User: The target is a bacterial peptidyl-prolyl cis-trans isomerase.

Target sequence: MPCTEKTGCRWITTSSASIDPAVITTSSGLQYVDLVVGLGVPVAAGQTVSVHYVGSRQNGDVFDTSLTRGTPFEFTLGQGHVIQGFDEGVVGMRVGGRRRLNIPADMAYAPNPPGGAPGGPLVFDVQLLKFW

Starting nanobody sequence, numbered sequentially along the chain: QVQLVESGGGLVQAGGSLRLSCAASGRTISSYTVGWFRQAPGKERESVAAIIPIGDRTHYADSVKGRFTISRDNSKNTVYLQMNSLKPEDTAVYYCAAGRRLSYYDEDAYDYWGQGTQVTVSS

This is the structural model for those sequences.
Amino acid sequence: MPCTEKTGCRWITTSSASIDPAVITTSSGLQYVDLVVGLGVPVAAGQTVSVHYVGSRQNGDVFDTSLTRGTPFEFTLGQGHVIQGFDEGVVGMRVGGRRRLNIPADMAYAPNPPGGAPGGPLVFDVQLLKFW
Amino acid sequence: QVQLVESGGGLVQAGGSLRLSCAASGRTISSYTVGWFRQAPGKERESVAAIIPIGDRTHYADSVKGRFTISRDNSKNTVYLQMNSLKPEDTAVYYCAAGRRLSYYDEDAYDYWGQGTQVTVSS
């Protein structure tokens, strides 16, 4: 099910600076684009973040989101408490920013072969609300 | 749909061992994160351990590290929790859960839950 206003998915309005996105590919194979560039210092591994997110399969089907729950998700970066691509992909965001992560399957739930669960690459949109 | 059934609980003396099983049916769980949670009387349910599909990586609560081992046998569609050096404070109802969401330790990240199995550790 796509994440839309009709399904209750609304991003938090924040102060930000917008730029034309460029796709970055990291050495791990993670790809990302900053849809909205935030302000201030970038967040680093070891810091605790508060985020909203929408996780979807490549066909657009949402499988997980904080937006419909209405409460931001908090976690400490680099602790292995979330899927690897998300743990890596949030590093370097700035408050108010929104980033799209294209996470290869081997950095998500499973490098899944055909015939079972789809396991394939995932897309996450992440909004960084604050960190400490 | 996934159904999870825990087994292997019981009464054991402190210092003893138990092995819990979480048998899944309805579909294979090889691509799911499987977590064990426990709830002691009067306490909130807490994460104990999780095994994630990529490389069968594991995560443990600090209170059980070095004593508990989570493992997966995909041929039996089953996840195990080996509990060694048990202490009275490990007394709780143990639940297994399966999910494919962002977080490995939050209850909200798990879509399917078993009914629980009681573990009682006597001094």
């Amino acid at each position: 099910m796509p994440c839309t206003e009709k399904t209750g998915c609304r991003w938090i309005t924040t102060s930000s600076a917008s730029i034309d996105p460029a796709v970055i590919t990291t050495s791990s194979g993670l790809q990302y684009v900053d849809l909205v560039v935030g302000l201030g210092v970038p967040v680093a591994a070891g810091q605790t973040v508060s985020v909203h997110y929408v996780g979807s399969r490549q066909n657009g089907d949402v499988f997980d989101t904080s937006l419909t729950r209405g409460t931001p998700f908090e976690f400490t970066l680099g602790q292995g408490h979330v899927i690897q691509g998300f743990d890596e992909g949030v590093v370097g965001m700035r408050v108010g920013g929104r980033r799209r992560l294209n996470i290869p399957a081997d950095m998500a739930y499973a490098p899944n072969p055909p015939g079972g669960a789809p396991g394939g690459p995932l897309v996450f949109d992440v909004q960084l609300l604050k960190f400490w | 749909q996934v159904q999870l059934v825990e087994s292997g609980g019981g009464l054991v003396q402190a210092g003893g061992s138990l092995r819990l099983s979480c048998a899944a049916s309805g579909r294979t769980i090889s691509s799911y994160t499987v977590g064990w949670f426990r709830q002691a009387p009067g306490k909130e349910r807490e994460s104990v351990a999780a095994i994630i599909p990529i490389g069968d990586r594991t995560h443990y609560a600090d209170s059980v590290k070095g004593r508990f081992t989570i493992s997966r046998d995909n041929s039996k569609n089953t996840v195990y929790l080996q509990m060694n050096s048990l202490k009275p404070e490990d007394t709780a109802v143990y639940y297994c859960a399966a999910g494919r969401r962002l977080s490995y330790y939050d209850e909200d990240a798990y879509d399917y839950w078993g009914q629980g199995t009681q573990v009682t550790v006597s001094s």

All structures and binding effects here are predictions, so experiments might show something different.

What happens in the first step, with binder edits R100L and Y104E?

Expert: Predicted affinity is lower, so the starting design remains the baseline. In the binder's CDR3 loop, R100 rests against target A117 and hydrogen-bonds through its backbone to target Y109. Binder Y104 lies along target G80 to I83, sharing a backbone hydrogen bond with H81. The variant cannot be placed reliably, and neither edit can be singled out.

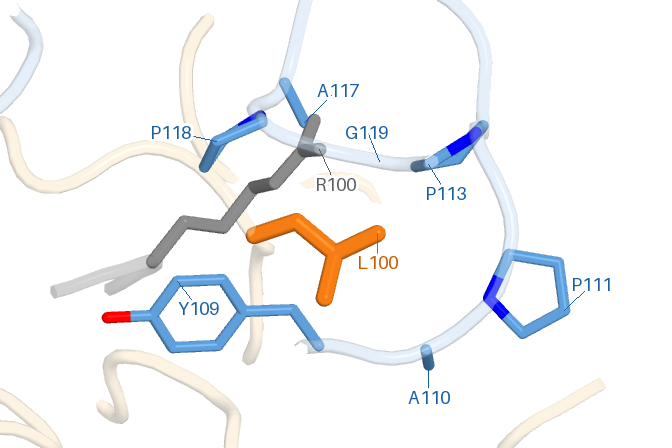
R100L is shown with the old side chain in gray, the new one in orange and target residues, including Y109 and A117, in blue. Each close-up shows one of several predicted models, with close polar atoms joined by dashes; a bond that most other predictions lack is treated as absent in the text.

User: What about I54L with Y105D?

Expert: The pair is expected to hurt and is dropped. Binder I54, in CDR2, touches target D106 to Y109, while binder Y105 meets target H81. The new contacts are uncertain. Altered branching at 54 or a charge replacing the ring at 105 could be responsible.

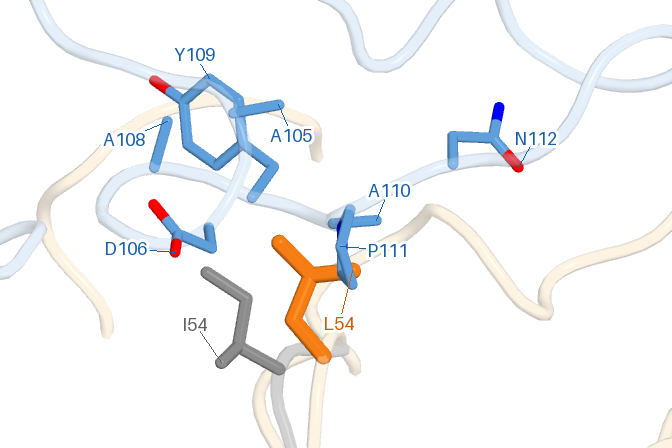
I54L is overlaid on the baseline pose near target D106, A108 and Y109.

User: And Y105L alone?

Expert: This edit is predicted to boost binding greatly, and it enters the baseline. Leucine touches target H81 as tyrosine does, while binder R100 gains packing against target Y109 and P113. The smaller side chain may let CDR3 settle differently in this particular design, though the contact at 105 itself does not explain the gain.

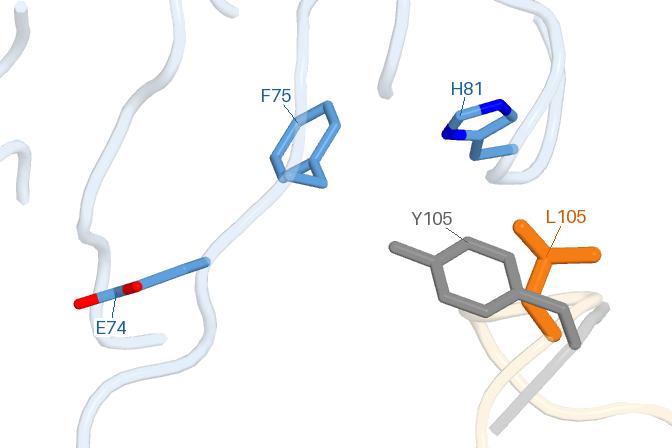
Y105L appears beside target E74, F75 and H81.

User: What does R100Q do on that baseline?

Expert: It is strongly disfavored by the calculation and is not kept. Arginine stretches across target Y109, P113, A117 and P118 and hydrogen-bonds to the backbone of P118. The shorter, neutral glutamine may cover that surface less well with the rest of the loop as it stands, but there is no dependable pose to confirm this.

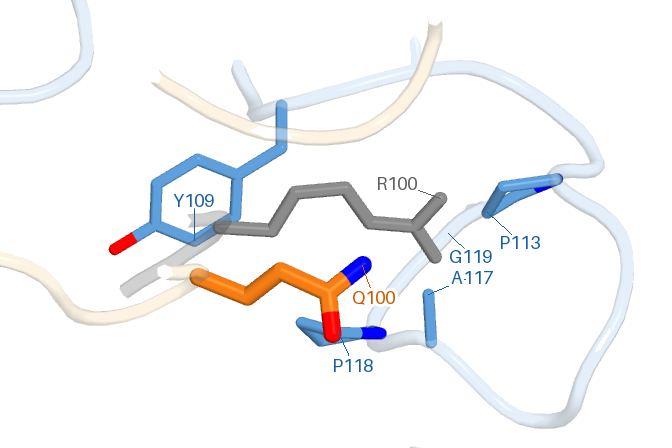
R100Q is shown among target Y109, P113, A117 and P118.

User: How do binder edits D106E and D108E fare?

Expert: Predicted affinity is much lower, so both aspartates stay. Binder D106 only grazes target F73, and binder D108 has marginal contact with target R69. Glutamate keeps the charge and adds one methylene. Such light contacts do not account for the loss, and the variant's placement is unresolved.

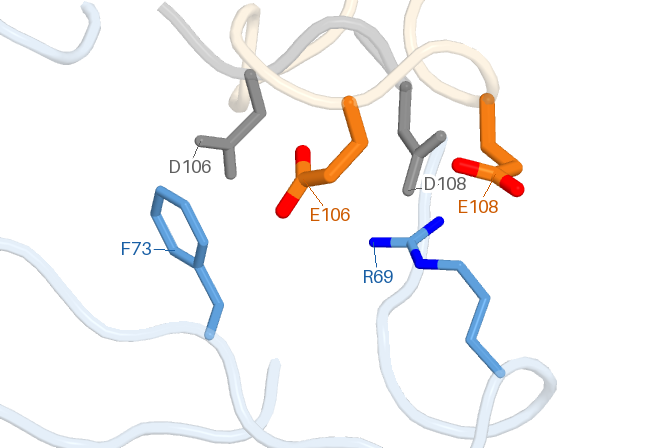
Binder edits D106E and D108E are drawn with target R69 and F73.

User: What about R57K with L102V in the binder?

Expert: Together they are predicted to be very harmful, and the baseline holds. Binder R57 just brushes target Q84, whereas binder L102 sits in a hydrophobic pocket formed by target Y53, F73, V82, I83, F86 and F124. No reliable pose emerges. Valine is plausibly too short to fill the pocket, although the lysine may also contribute.

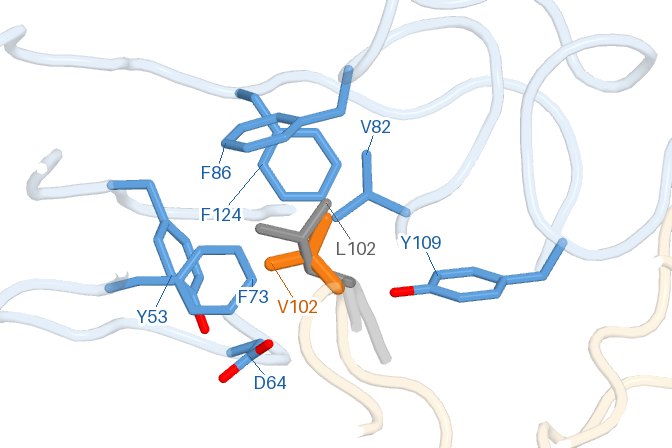
L102V is shown with target Y53, F73, V82, F86 and F124.

User: What does Y104E do by itself?

Expert: It is predicted to diminish binding sharply, so tyrosine stays. Y104 covers target G80, H81, V82 and I83, while glutamate's contacts cannot be assigned with confidence. A likely reason for the loss is that a carboxylate offers little packing surface and is costly to pull out of water onto this partly nonpolar patch.

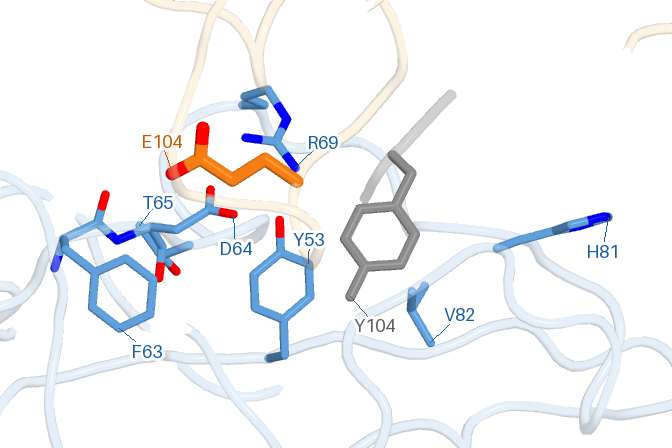
Y104E is overlaid on the baseline pose, with target residues including H81 and V82.

User: And R101L together with L102N?

Expert: The calculation strongly disfavors this step, and neither edit is kept. Binder R101 lies against target D64, albeit near the like charge of target R69, and its backbone hydrogen-bonds to target Y109. The variant has no trustworthy pose. Removing a positive charge beside D64 could be costly, as could putting a polar amide into the hydrophobic pocket that holds L102.

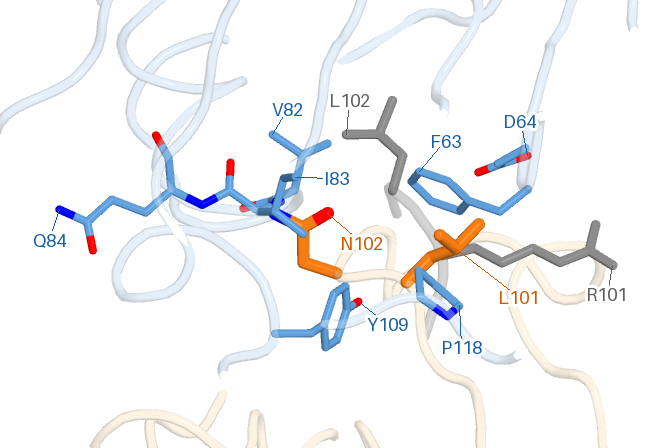
R101L and L102N are overlaid on the baseline pose near target D64, V82, I83 and Y109.

User: What happens with R100Q and S103A?

Expert: Predicted affinity is higher, and both edits join the baseline. Q100 keeps arginine's contacts with target Y109 and P118, loses those with P113 and A117, and hydrogen-bonds to target R57 and, through its backbone, to Y109. A103 touches target F73, as serine does.

The pose also shifts. Binder I52 now meets target H81 and V82, and binder R57 reaches target G80. Binder Y104 leaves G80, and the backbone hydrogen bonds from binder R101 to target Y109 and from binder L102 to target I83 are lost. Since R100Q alone is strongly disfavored, S103A makes the difference in this pairing, perhaps because a methyl suits the F73 ring better than a hydroxyl-bearing side chain.

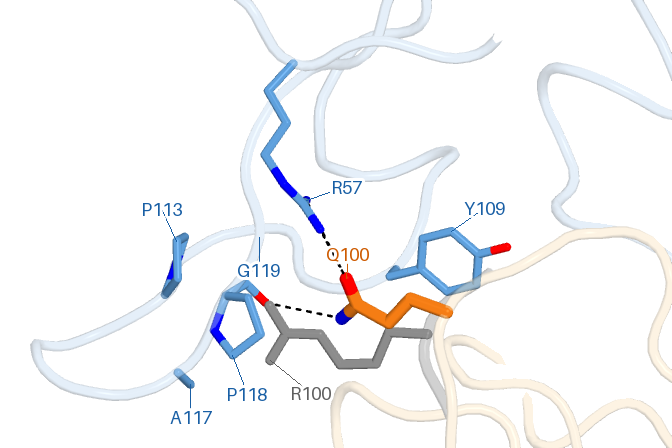
R100Q appears with target R57, Y109 and P118.

User: How about I54T with Y104F?

Expert: This step is expected to hurt, leaving the baseline unchanged. Binder I54 touches target D106, Y109 and P111, whereas threonine touches target A108 and Y109 and hydrogen-bonds to the A108 backbone. F104 retains tyrosine's contact with target H81, but binder I52 loses its own. The new hydrogen bond apparently does not offset the other changes, and the edits' effects cannot be separated.

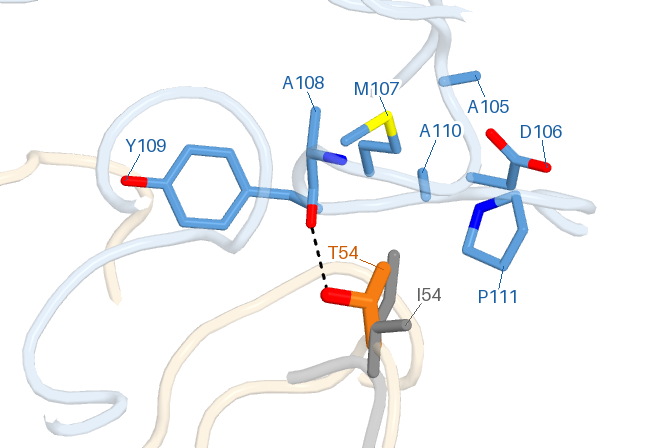
I54T is shown beside target D106, A108, Y109 and P111.

User: What does the reversal L105Y do?

Expert: Predicted affinity is far lower, so leucine stays. L105 has no persistent target contact in this baseline, and the tyrosine variant cannot be positioned reliably. The contacts therefore leave the result unexplained.

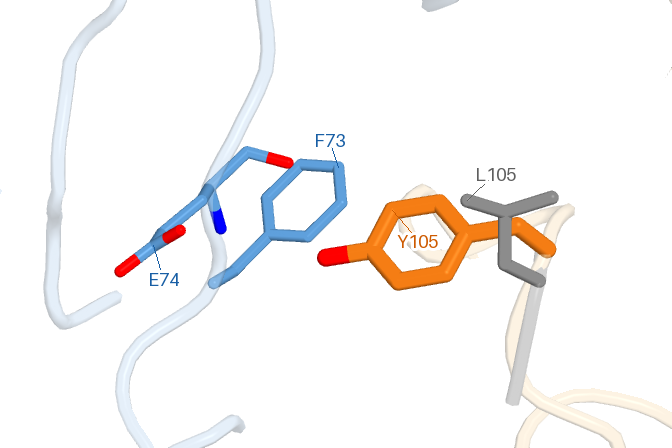
L105Y is overlaid on the baseline pose next to target F73 and E74.

User: And binder edits I52A and D106L?

Expert: They are predicted to be very harmful and are discarded. Binder I52 packs against target H81, V82 and I83, and binder D106 forms a salt bridge with target R69. The new arrangement is uncertain, but alanine would offer less hydrophobic surface and leucine cannot pair with a charge. Either loss could matter.

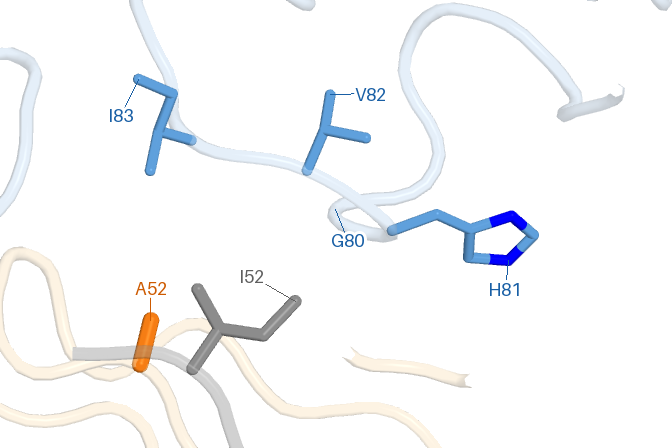
I52A is drawn with target G80, H81, V82 and I83.

User: What about Y104H with D106Q in the binder?

Expert: The pair is predicted to be harmless, with no clear gain, so the baseline stays. H104 trades tyrosine's packing against target H81 for a hydrogen bond to that residue's backbone. Q106 hydrogen-bonds to target R69, while binder D108 takes over the salt bridge. These replacements seem to roughly balance the losses.

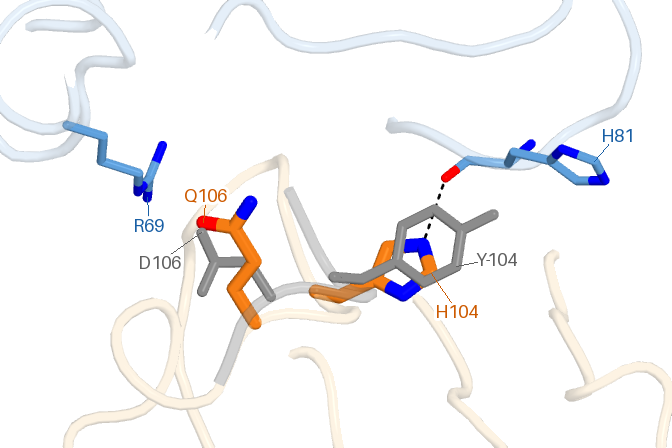
Binder edits Y104H and D106Q are shown with target H81 and R69.

User: How does Q100E with L102I fare?

Expert: This combination is expected to hurt badly, and neither edit is carried forward. Binder Q100 hydrogen-bonds to target R57 and the backbone of target P118, while binder L102 still fills the hydrophobic pocket. Where the variant sits is unclear. Glutamate's charged side chain cannot donate a hydrogen bond as glutamine's can, and isoleucine, though the same size as leucine, branches closer to the backbone and may fit the pocket poorly. Either edit could be responsible.

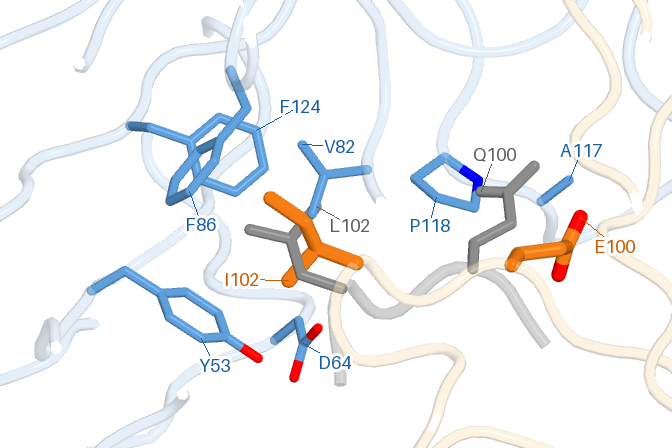
Q100E and L102I are drawn with target Y53, V82, F86, P118 and F124.

User: What happens with I54G and L105Y?

Expert: They are predicted to boost binding greatly, and both enter the baseline. G54 gives up isoleucine's contacts with target D106, Y109 and P111 and makes no lasting ones of its own. Where L105 has no regular partner, Y105 packs against target F73 and hydrogen-bonds to the backbone of target E74. Binder Y104 also gains contact with F73.

L105Y alone is strongly disfavored on the same baseline, so I54G makes the difference when tyrosine is present. Removing bulk from CDR2, or freeing its backbone, may let both CDR3 rings reach F73. No step shows what I54G does with leucine at 105.

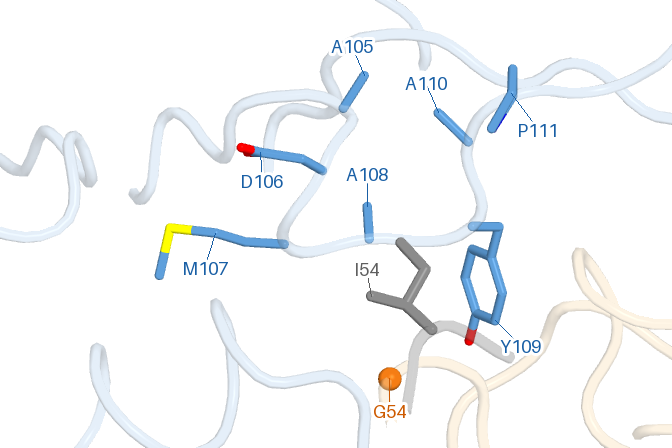
I54G is shown beside target D106, Y109 and P111.

User: Which design is best overall?

Expert: The baseline from that last step, whose predicted affinity is far higher than the starting design's and whose interface is modelled with confidence. It differs from the start by I54G, R100Q and S103A, since position 105 is back to tyrosine.

Final nanobody sequence: QVQLVESGGGLVQAGGSLRLSCAASGRTISSYTVGWFRQAPGKERESVAAIIPGGDRTHYADSVKGRFTISRDNSKNTVYLQMNSLKPEDTAVYYCAAGQRLAYYDEDAYDYWGQGTQVTVSS

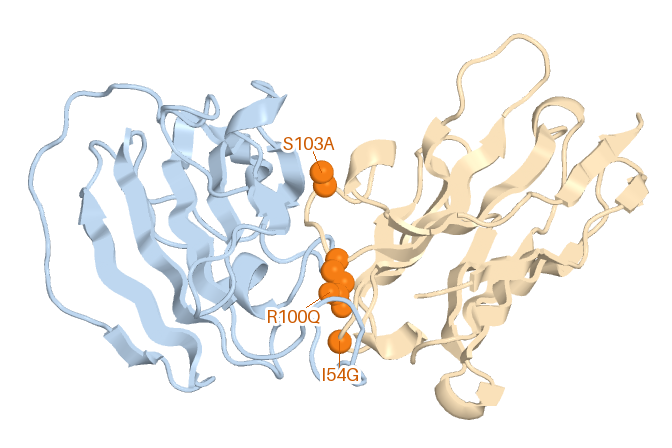
The final complex is shown with the target in pale blue, the binder in pale orange and the side chains that differ from the start as orange spheres.

User: What does this target want from a binder?

Expert: The predictions favor an interface centred on CDR3, with leucine at binder position 102 in the pocket of target Y53, F73, V82, I83, F86 and F124. Around it, they favor arginine at 101 beside target D64, a small nonpolar residue at 103 against target F73, and a ring at 104 next to target H81. In CDR2, hydrophobic I52 covers target H81 to I83, and binder R57 forms a salt bridge with target D87.

Other preferences depend on context. Glutamine at binder position 100, against target Y109, is favored together with A103. Tyrosine at 105, against target F73, is favored together with G54, whereas leucine does better there while 54 is isoleucine. An edit that is disfavored alone can therefore still be worth trying in combination.

The clearest thing to avoid is glutamate at binder position 104. The predictions also disfavor every variant that replaces L102, and the one that trims I52 and makes binder position 106 nonpolar, although each carries two edits, so the blame cannot be pinned on one position.